Changing a minibinder against a cyanobacterial resolvase

The surface that the binder covered on this resolvase from Cyanobacteriota was a run of loops and short helices, with exposed tryptophan, leucine, methionine and proline side chains and charged residues nearby. The 91-residue minibinder lay against it with two helices.

Target sequence, possibly a single domain: MSFIAVIDPGRCKCGLLLVNLENTRVIHGQVLSSDCVEAQLQQWNQTSKLEQILIGDGTGSQTWKSQVGRWAPSTMLIPEKGTTLRARSRYWELWPVRGWQRLLPLGMRMPPVDLDAVAALVMLEDHLGIRFTWPGELPDFRVKTSLAR

Starting binder: HHHLTESELRARIVEVFDEFFDRFLANGGDFEDFKLMFALYMLLNRFFSGEASAEELIEFWERNKDKIRRINRRLYELMEQLVELEKAKMQ

Computed backbone of the complex, before any changes:
Amino acid sequence: MSFIAVIDPGRCKCGLLLVNLENTRVIHGQVLSSDCVEAQLQQWNQTSKLEQILIGDGTGSQTWKSQVGRWAPSTMLIPEKGTTLRARSRYWELWPVRGWQRLLPLGMRMPPVDLDAVAALVMLEDHLGIRFTWPGELPDFRVKTSLAR
Amino acid sequence: HHHLTESELRARIVEVFDEFFDRFLANGGDFEDFKLMFALYMLLNRFFSGEASAEELIEFWERNKDKIRRINRRLYELMEQLVELEKAKMQ
């Protein structure tokens, strides 16, 4: 099994993603405060041995790479350019729009959630050239300020 | 007494817009109300995507909140909370 974590870094909040590369499925996606990210990676690594951590290459990315590098044998910076608009498009592919918003062009549709975890997915898919599935209902993407356990 | 996070406010605000516009498409309504609600919807879409500032949102809200209260009381209450959160961040 090949588990990869992906970080969309931010000053206050981050998107964080856990995938299984073997079956190209998202296992977990969440938005959490930046100070919870390392603890979440540690917790995931205990149950799903992380092969790699991928980090968006924005401001502060080298600090992130140093801070989380002990939780996987490989840690790499990947391009995050242009992910905001592509995350909106990808969101509606994952959880199709319903009701009146179907009449709007894509840029006018307002997602009900923060998209930081979807941005992490877009970075991963761009990097690997592989599309992932995200089974199930829309996750709770409210910013978590403490871990669920 | 509902102290909602920004994320929770966003989700509930989108829900109100979906209900309002679904009903408008099904039943019609006052076109001036539609225009104002759609203008707020579009501004919020820009705000949540980082393309509009909190100052822009607050200015629009202060000009229009009495009209919005008449159109949809629940949206008024949610927006009051969002604007208060955004004002607090500016300090």

The binder's first helix ran past the target's Arg142, Asp114 and Pro112 to Trp100, while its second helix covered the target's Leu104, Met108 and Met110. Every structure here, like every gain, loss or tie, was computed rather than measured. Each variant was built on, and compared with, the best design so far, called the template. Changed positions always belong to the binder.

Variant 1. With Tyr41His, the binder appeared in the prediction to bind more tightly. In the second helix, Tyr41 had packed against the target's Trp100, Leu104 and Met110 and hydrogen-bonded to Gln101 and the backbone of Met108 and Met110. The smaller histidine retained only the Trp100 and Met110 packing and the Met108 bond. Fewer contacts hardly explain a gain, though the smaller ring may have fitted more easily. This became the template.

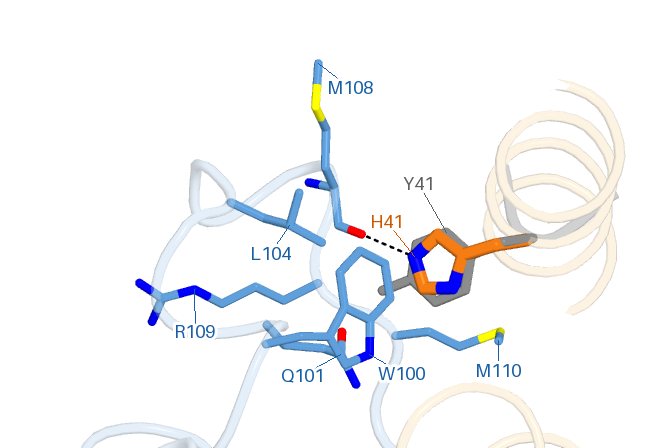
Tyr41His, with the old side chain gray, the new one orange and target residues, including Trp100, Met108 and Met110, blue. Dashes in these pictures mark polar contacts in a single prediction; only those that persist from model to model count as bonds in the text.

Variant 2. The predicted affinity of the Phe21Gly variant, set against the template, came out about even. Removing this first-helix ring gave up nearly all its contact with the target's Trp100. Hydrogen bonds appeared from the binder's Phe17 backbone to Trp100 and from its Asp18 to Gln101, perhaps compensating. The template stayed.

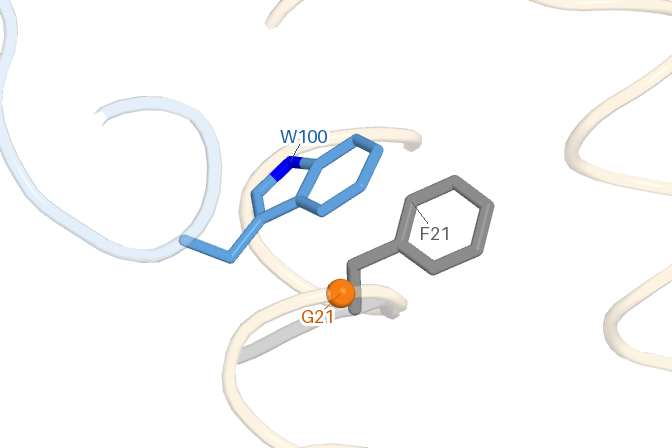
Phe21Gly beside the target's Trp100.

Variant 3. The Ala11Leu/Phe21Tyr/Phe48Leu variant was predicted to bind far less strongly, and could not be placed reliably on the target. Ala11 had grazed the target's Pro112, Phe21 had rested on Trp100, and Phe48 on Met110. Crowding near the proline or thinner cover over the methionine was plausible, but neither was tested alone.

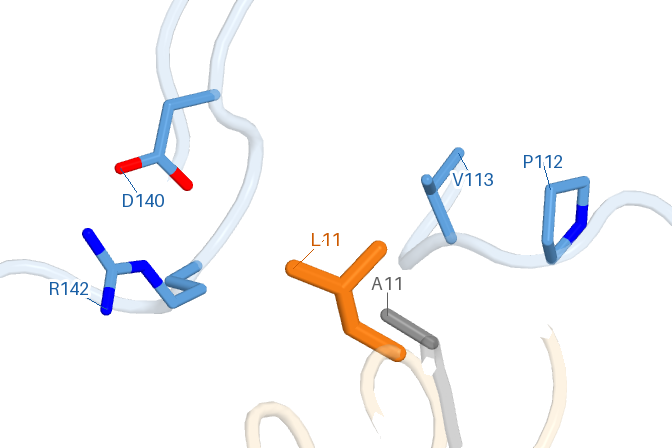
Ala11Leu near the target's Pro112, Val113 and Arg142.

Variant 4. Given Phe31Ile, modelled binding stayed about level. Neither side chain made lasting contact with the target from this second-helix position, which probably explained the indifference. The change was not kept.

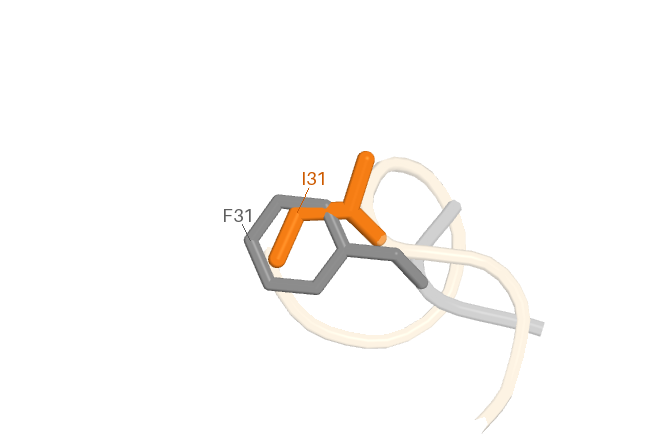
Phe31Ile, with no target residue close enough to draw.

Variant 5. With Arg10Glu/Asp18Val/Met42Arg, the binder was expected to bind much less tightly, and no dependable complex emerged. Arg10 had formed a salt bridge with the target's Asp114, which glutamate would tend to repel. Valine could not reproduce Asp18's hydrogen bond to Trp100, and Met42Arg put a charge where methionine had met the target's Met108. Any of these could have hurt.

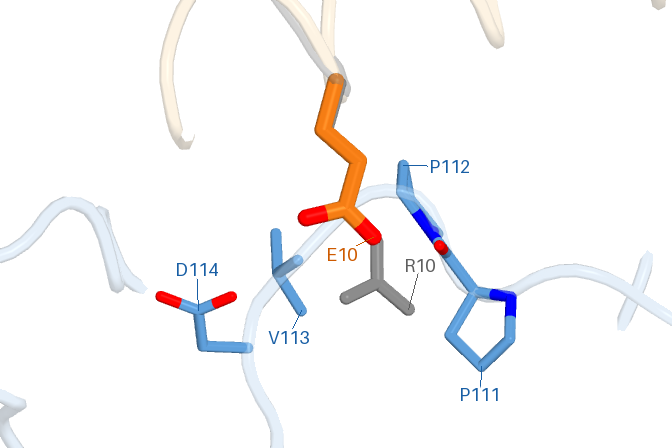
Arg10Glu, overlaid on the earlier pose, near the target's Pro111, Pro112, Val113 and Asp114.

Variant 6. The computed affinity of the Ala11Pro variant came out roughly even with the template's. Proline, like alanine, only brushed the target's Pro112. The binder's Asp18 gained a hydrogen bond to Gln101, while its Ser7 and His41 lost theirs to Asp114 and the Met108 backbone. The template was unchanged.

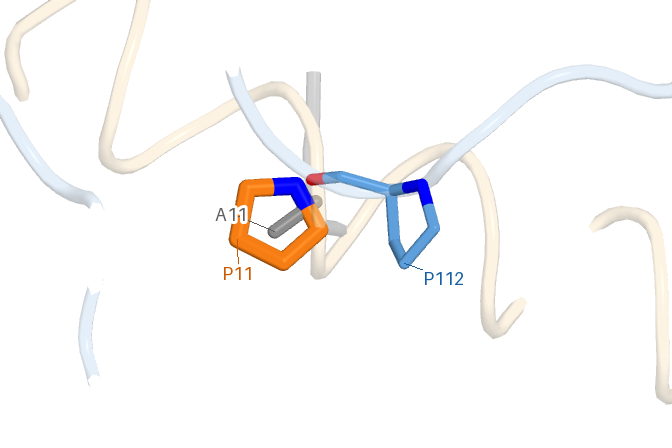
Ala11Pro beside the target's Pro112.

Variant 7. The Ala11Pro/Phe21Gly/Lys35Gly variant probably bound more strongly, going by the prediction. Pro11 and Gly21 only skimmed the target's Pro112 and Trp100, and position 35, in the second helix, had no steady contact before or after. The binder's Ser7 traded its bond to Asp114 for packing on Val143, and the Phe17 and Asp18 bonds of variant 2 returned. Ala11Pro and Phe21Gly had each been neutral alone, so the gain could reflect Lys35Gly or the combination. All three entered the template.

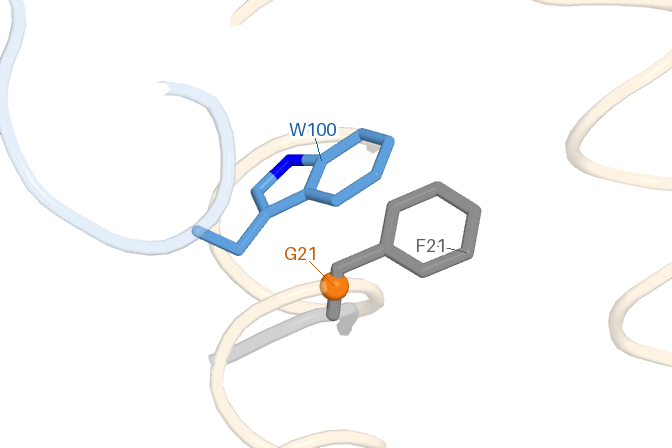
Phe21Gly, one of this variant's changes, beside the target's Trp100.

Variant 8. Given Asp18Gly/Asp22Asn/Leu25Met, predicted binding dropped. All three sat in the first helix, facing the target's Trp100. Glycine lost Asp18's hydrogen bonds to Trp100 and Gln101, asparagine preserved the bond to the Trp100 backbone, and methionine held Leu103 but let go of Trp100. A looser grip on the tryptophan was the likely cost, though no single change could be blamed.

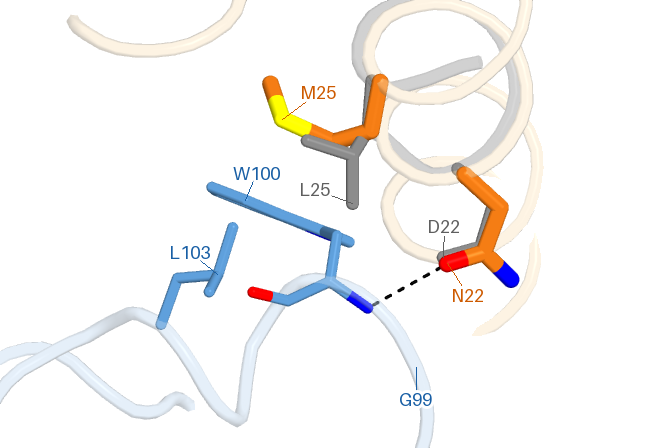
Leu25Met and Asp22Asn near the target's Gly99, Trp100 and Leu103.

Variant 9. With Leu25Phe, the modelled binder appeared to bind about as tightly. Phenylalanine covered the target's Trp100 and Leu103 as leucine had, although the binder's Asp18 lost its bond to Trp100. This spot seemed to accept either hydrophobic shape, and leucine stayed.

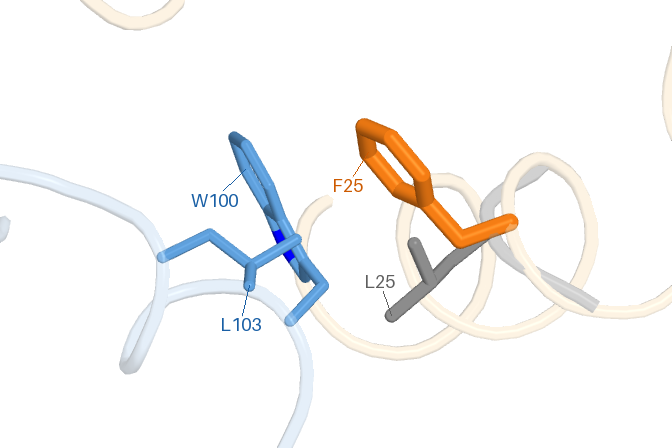
Leu25Phe against the target's Trp100 and Leu103.

Variant 10. The predicted affinity of the Arg10Phe/Phe38His/Asn45Ser variant came out far behind, with no trustworthy binding pose. Phenylalanine could not supply Arg10's salt bridge to the target's Asp114, and histidine was more polar than the ring that had covered Trp100 and Leu104. Serine was perhaps too short for Asn45's bonds to the target's Arg88 and Gly107 backbone. Their separate costs remained unknown.

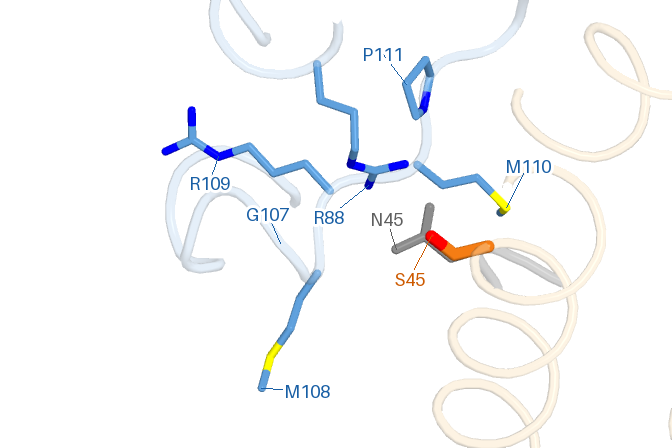
Asn45Ser, overlaid on the earlier pose, near the target's Arg88, Gly107 and Met110.

Variant 11. The Leu25Tyr/Phe38Met/His41Met variant was computed to bind far less strongly, and its placement was uncertain. All three original side chains had packed on the target's Trp100. Swapping two rings for flexible methionines may have loosened that enclosure, and methionine could not replace His41's side-chain hydrogen bonding near Met108.

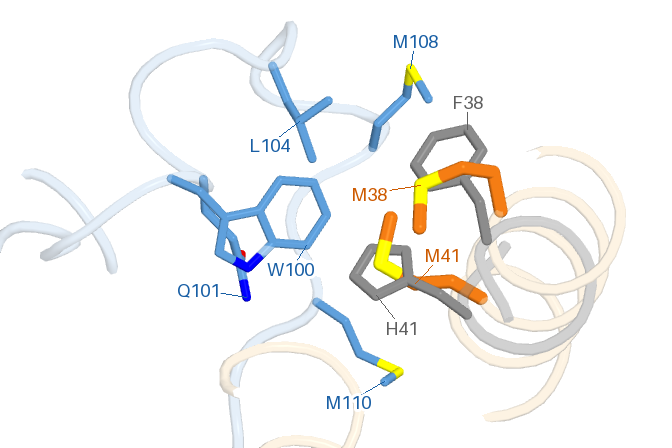
His41Met and Phe38Met near the target's Trp100, Leu104, Met108 and Met110.

Variant 12. Given Phe17Tyr/Asp18Leu/Asp22Asn, expected binding fell sharply. Tyr17 kept its backbone bond to the target's Trp100 but lost the packing on Met110. Leu18 merely leaned on Gln101, where aspartate had hydrogen-bonded to both Gln101 and Trp100, and Asn22 still bonded to the Trp100 backbone. As in variant 8, both aspartates were gone, suggesting that at least one mattered.

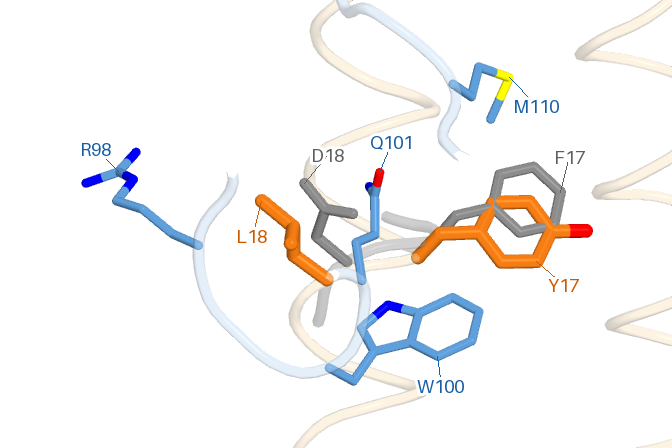
Asp18Leu and Phe17Tyr near the target's Trp100, Gln101 and Met110.

Variant 13. With Val14Ile/Asp18Gln/Asn45Gln, the binder appeared much weaker in the prediction, which found no convincing pose. Val14 had sat against the target's Met110 and Pro112, while Asp18 and Asn45 had made hydrogen bonds around Trp100 and Arg88. Every replacement was a carbon longer, hinting at little spare room somewhere among these sites.

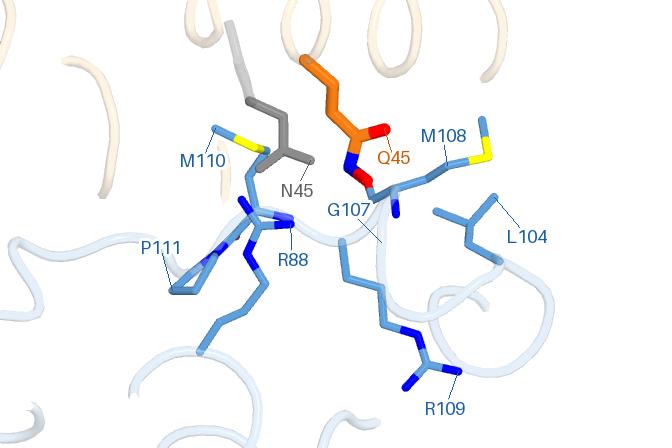
Asn45Gln near the target's Arg88, Gly107 and Met110.

Variant 14. The modelled affinity of the Phe38Met variant came out behind the template's. Phenylalanine had spanned the target's Trp100 and Leu104, whereas methionine reached only Trp100. The broad ring apparently suited this hydrophobic patch better, and its loss may have contributed in variants 10 and 11.

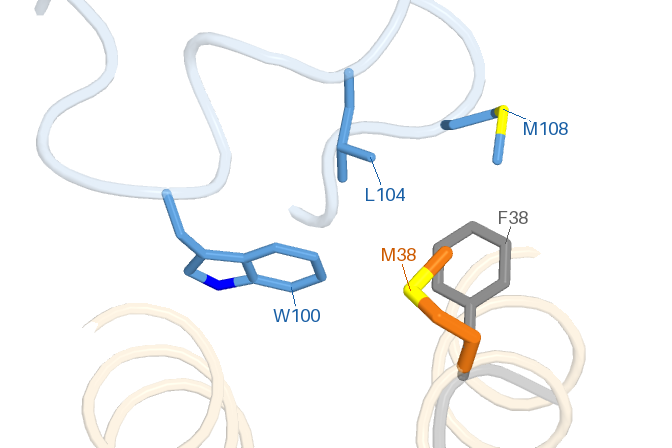
Phe38Met near the target's Trp100, Leu104 and Met108.

Variant 15. The Phe17Leu variant was predicted to bind more strongly. Phe17 had packed on the target's Met110 and bonded through its backbone to Trp100, whereas leucine hardly reached either. The neighboring Asp18, however, now packed against the target's Trp100 and Gln101, so less bulk may have let the first helix settle closer. The change joined the template.

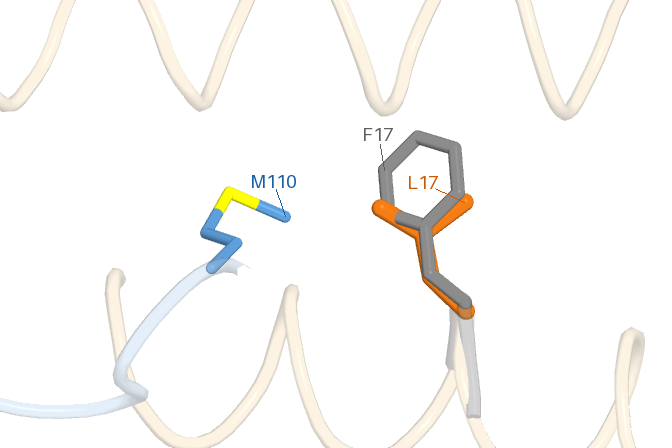
Phe17Leu beside the target's Met110.

Variant 16. Given Asp22Arg, computed binding dropped steeply, and the complex could no longer be modelled with confidence. Asp22 had hydrogen-bonded to the backbone of the target's Trp100. A short carboxylate is well suited to accepting a bond from a backbone NH, a role that the long, positive arginine presumably could not fill.

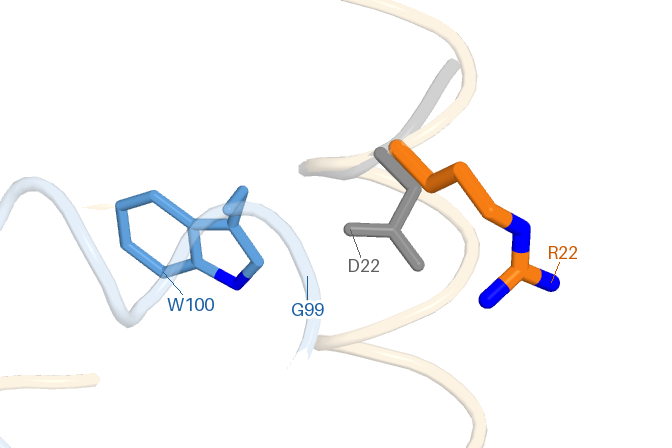
Asp22Arg, overlaid on the earlier pose, near the target's Gly99 and Trp100.

Variant 17. With Asp22Gln, the binder was expected to bind less tightly. Glutamine maintained the bond to the target's Trp100 backbone, but the binder's His41 lost its packing on Trp100 and Leu104. The bond alone seemed insufficient, so aspartate's length or charge probably mattered too.

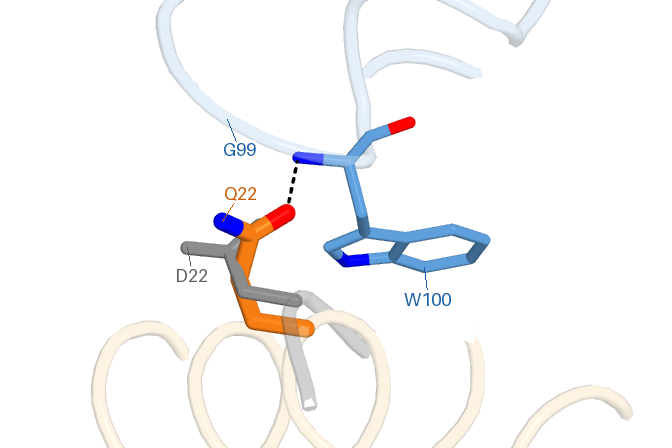
Asp22Gln near the target's Gly99 and Trp100.

Variant 18. The predicted affinity of the Glu8Gln/Pro11Ile/Val14Pro variant came out far behind, without a reliable pose. Glu8 had lain against the target's Arg142, Pro11 against Pro112, and Val14 against Met110 and Pro112. A proline at 14 might have distorted the first helix, but the lost charge at 8 or extra bulk at 11 could also have been responsible.

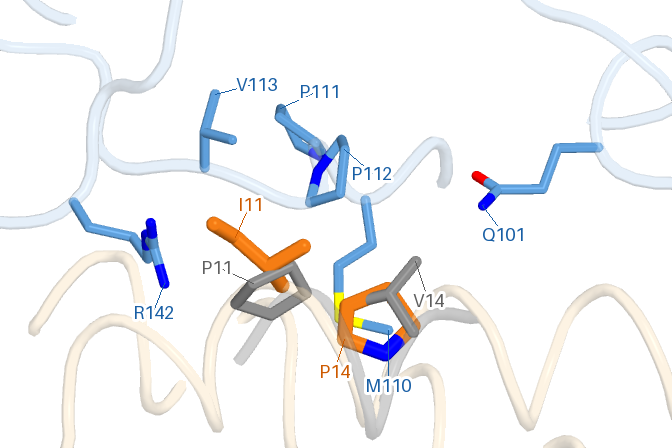
Val14Pro and Pro11Ile, overlaid on the earlier pose, near the target's Met110, Pro112 and Arg142.

The best design overall was variant 15, carrying Ala11Pro/Phe17Leu/Phe21Gly/Lys35Gly/Tyr41His. It had a confidently modelled interface and was predicted to bind far better than the starting binder.

Final sequence: HHHLTESELRPRIVEVLDEFGDRFLANGGDFEDFGLMFALHMLLNRFFSGEASAEELIEFWERNKDKIRRINRRLYELMEQLVELEKAKMQ

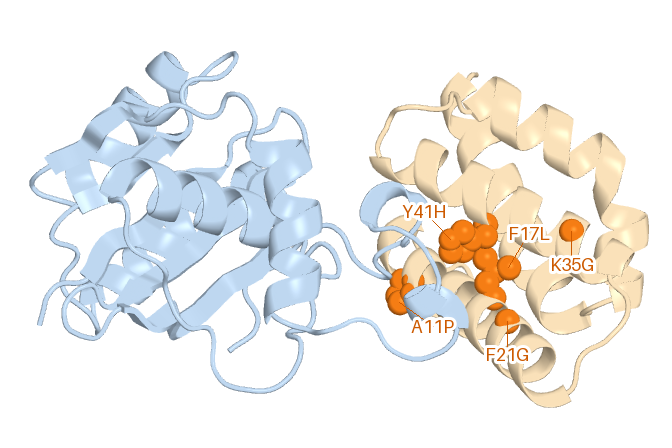
The final complex, with the target pale blue, the binder pale orange and side chains that differ from the start as orange spheres.

The predictions favored a binder that surrounded the target's Trp100 with both polar and hydrophobic partners: aspartates at 18 and 22 for hydrogen bonds, leucine or phenylalanine at 25, and phenylalanine at 38 reaching to Leu104. Single changes supported Asp22 and Phe38 directly, and preferred histidine to tyrosine at 41 and leucine to phenylalanine at 17, while the ring at 21 was dispensable.

The binder's Val14, Leu44 and Phe48 gave hydrophobic cover to the target's Met110, and its Met42 did the same for Met108. Its Arg10 paired with Asp114, and its Asn45 bonded to Arg88 and the Gly107 backbone. These looked worth keeping, although none was changed alone, and the same caveat applied to Asp18. The models argued most clearly against longer side chains at 22 and methionine at 38, and more tentatively against removing the charge at 10 or 18 or placing larger, branched side chains at 11.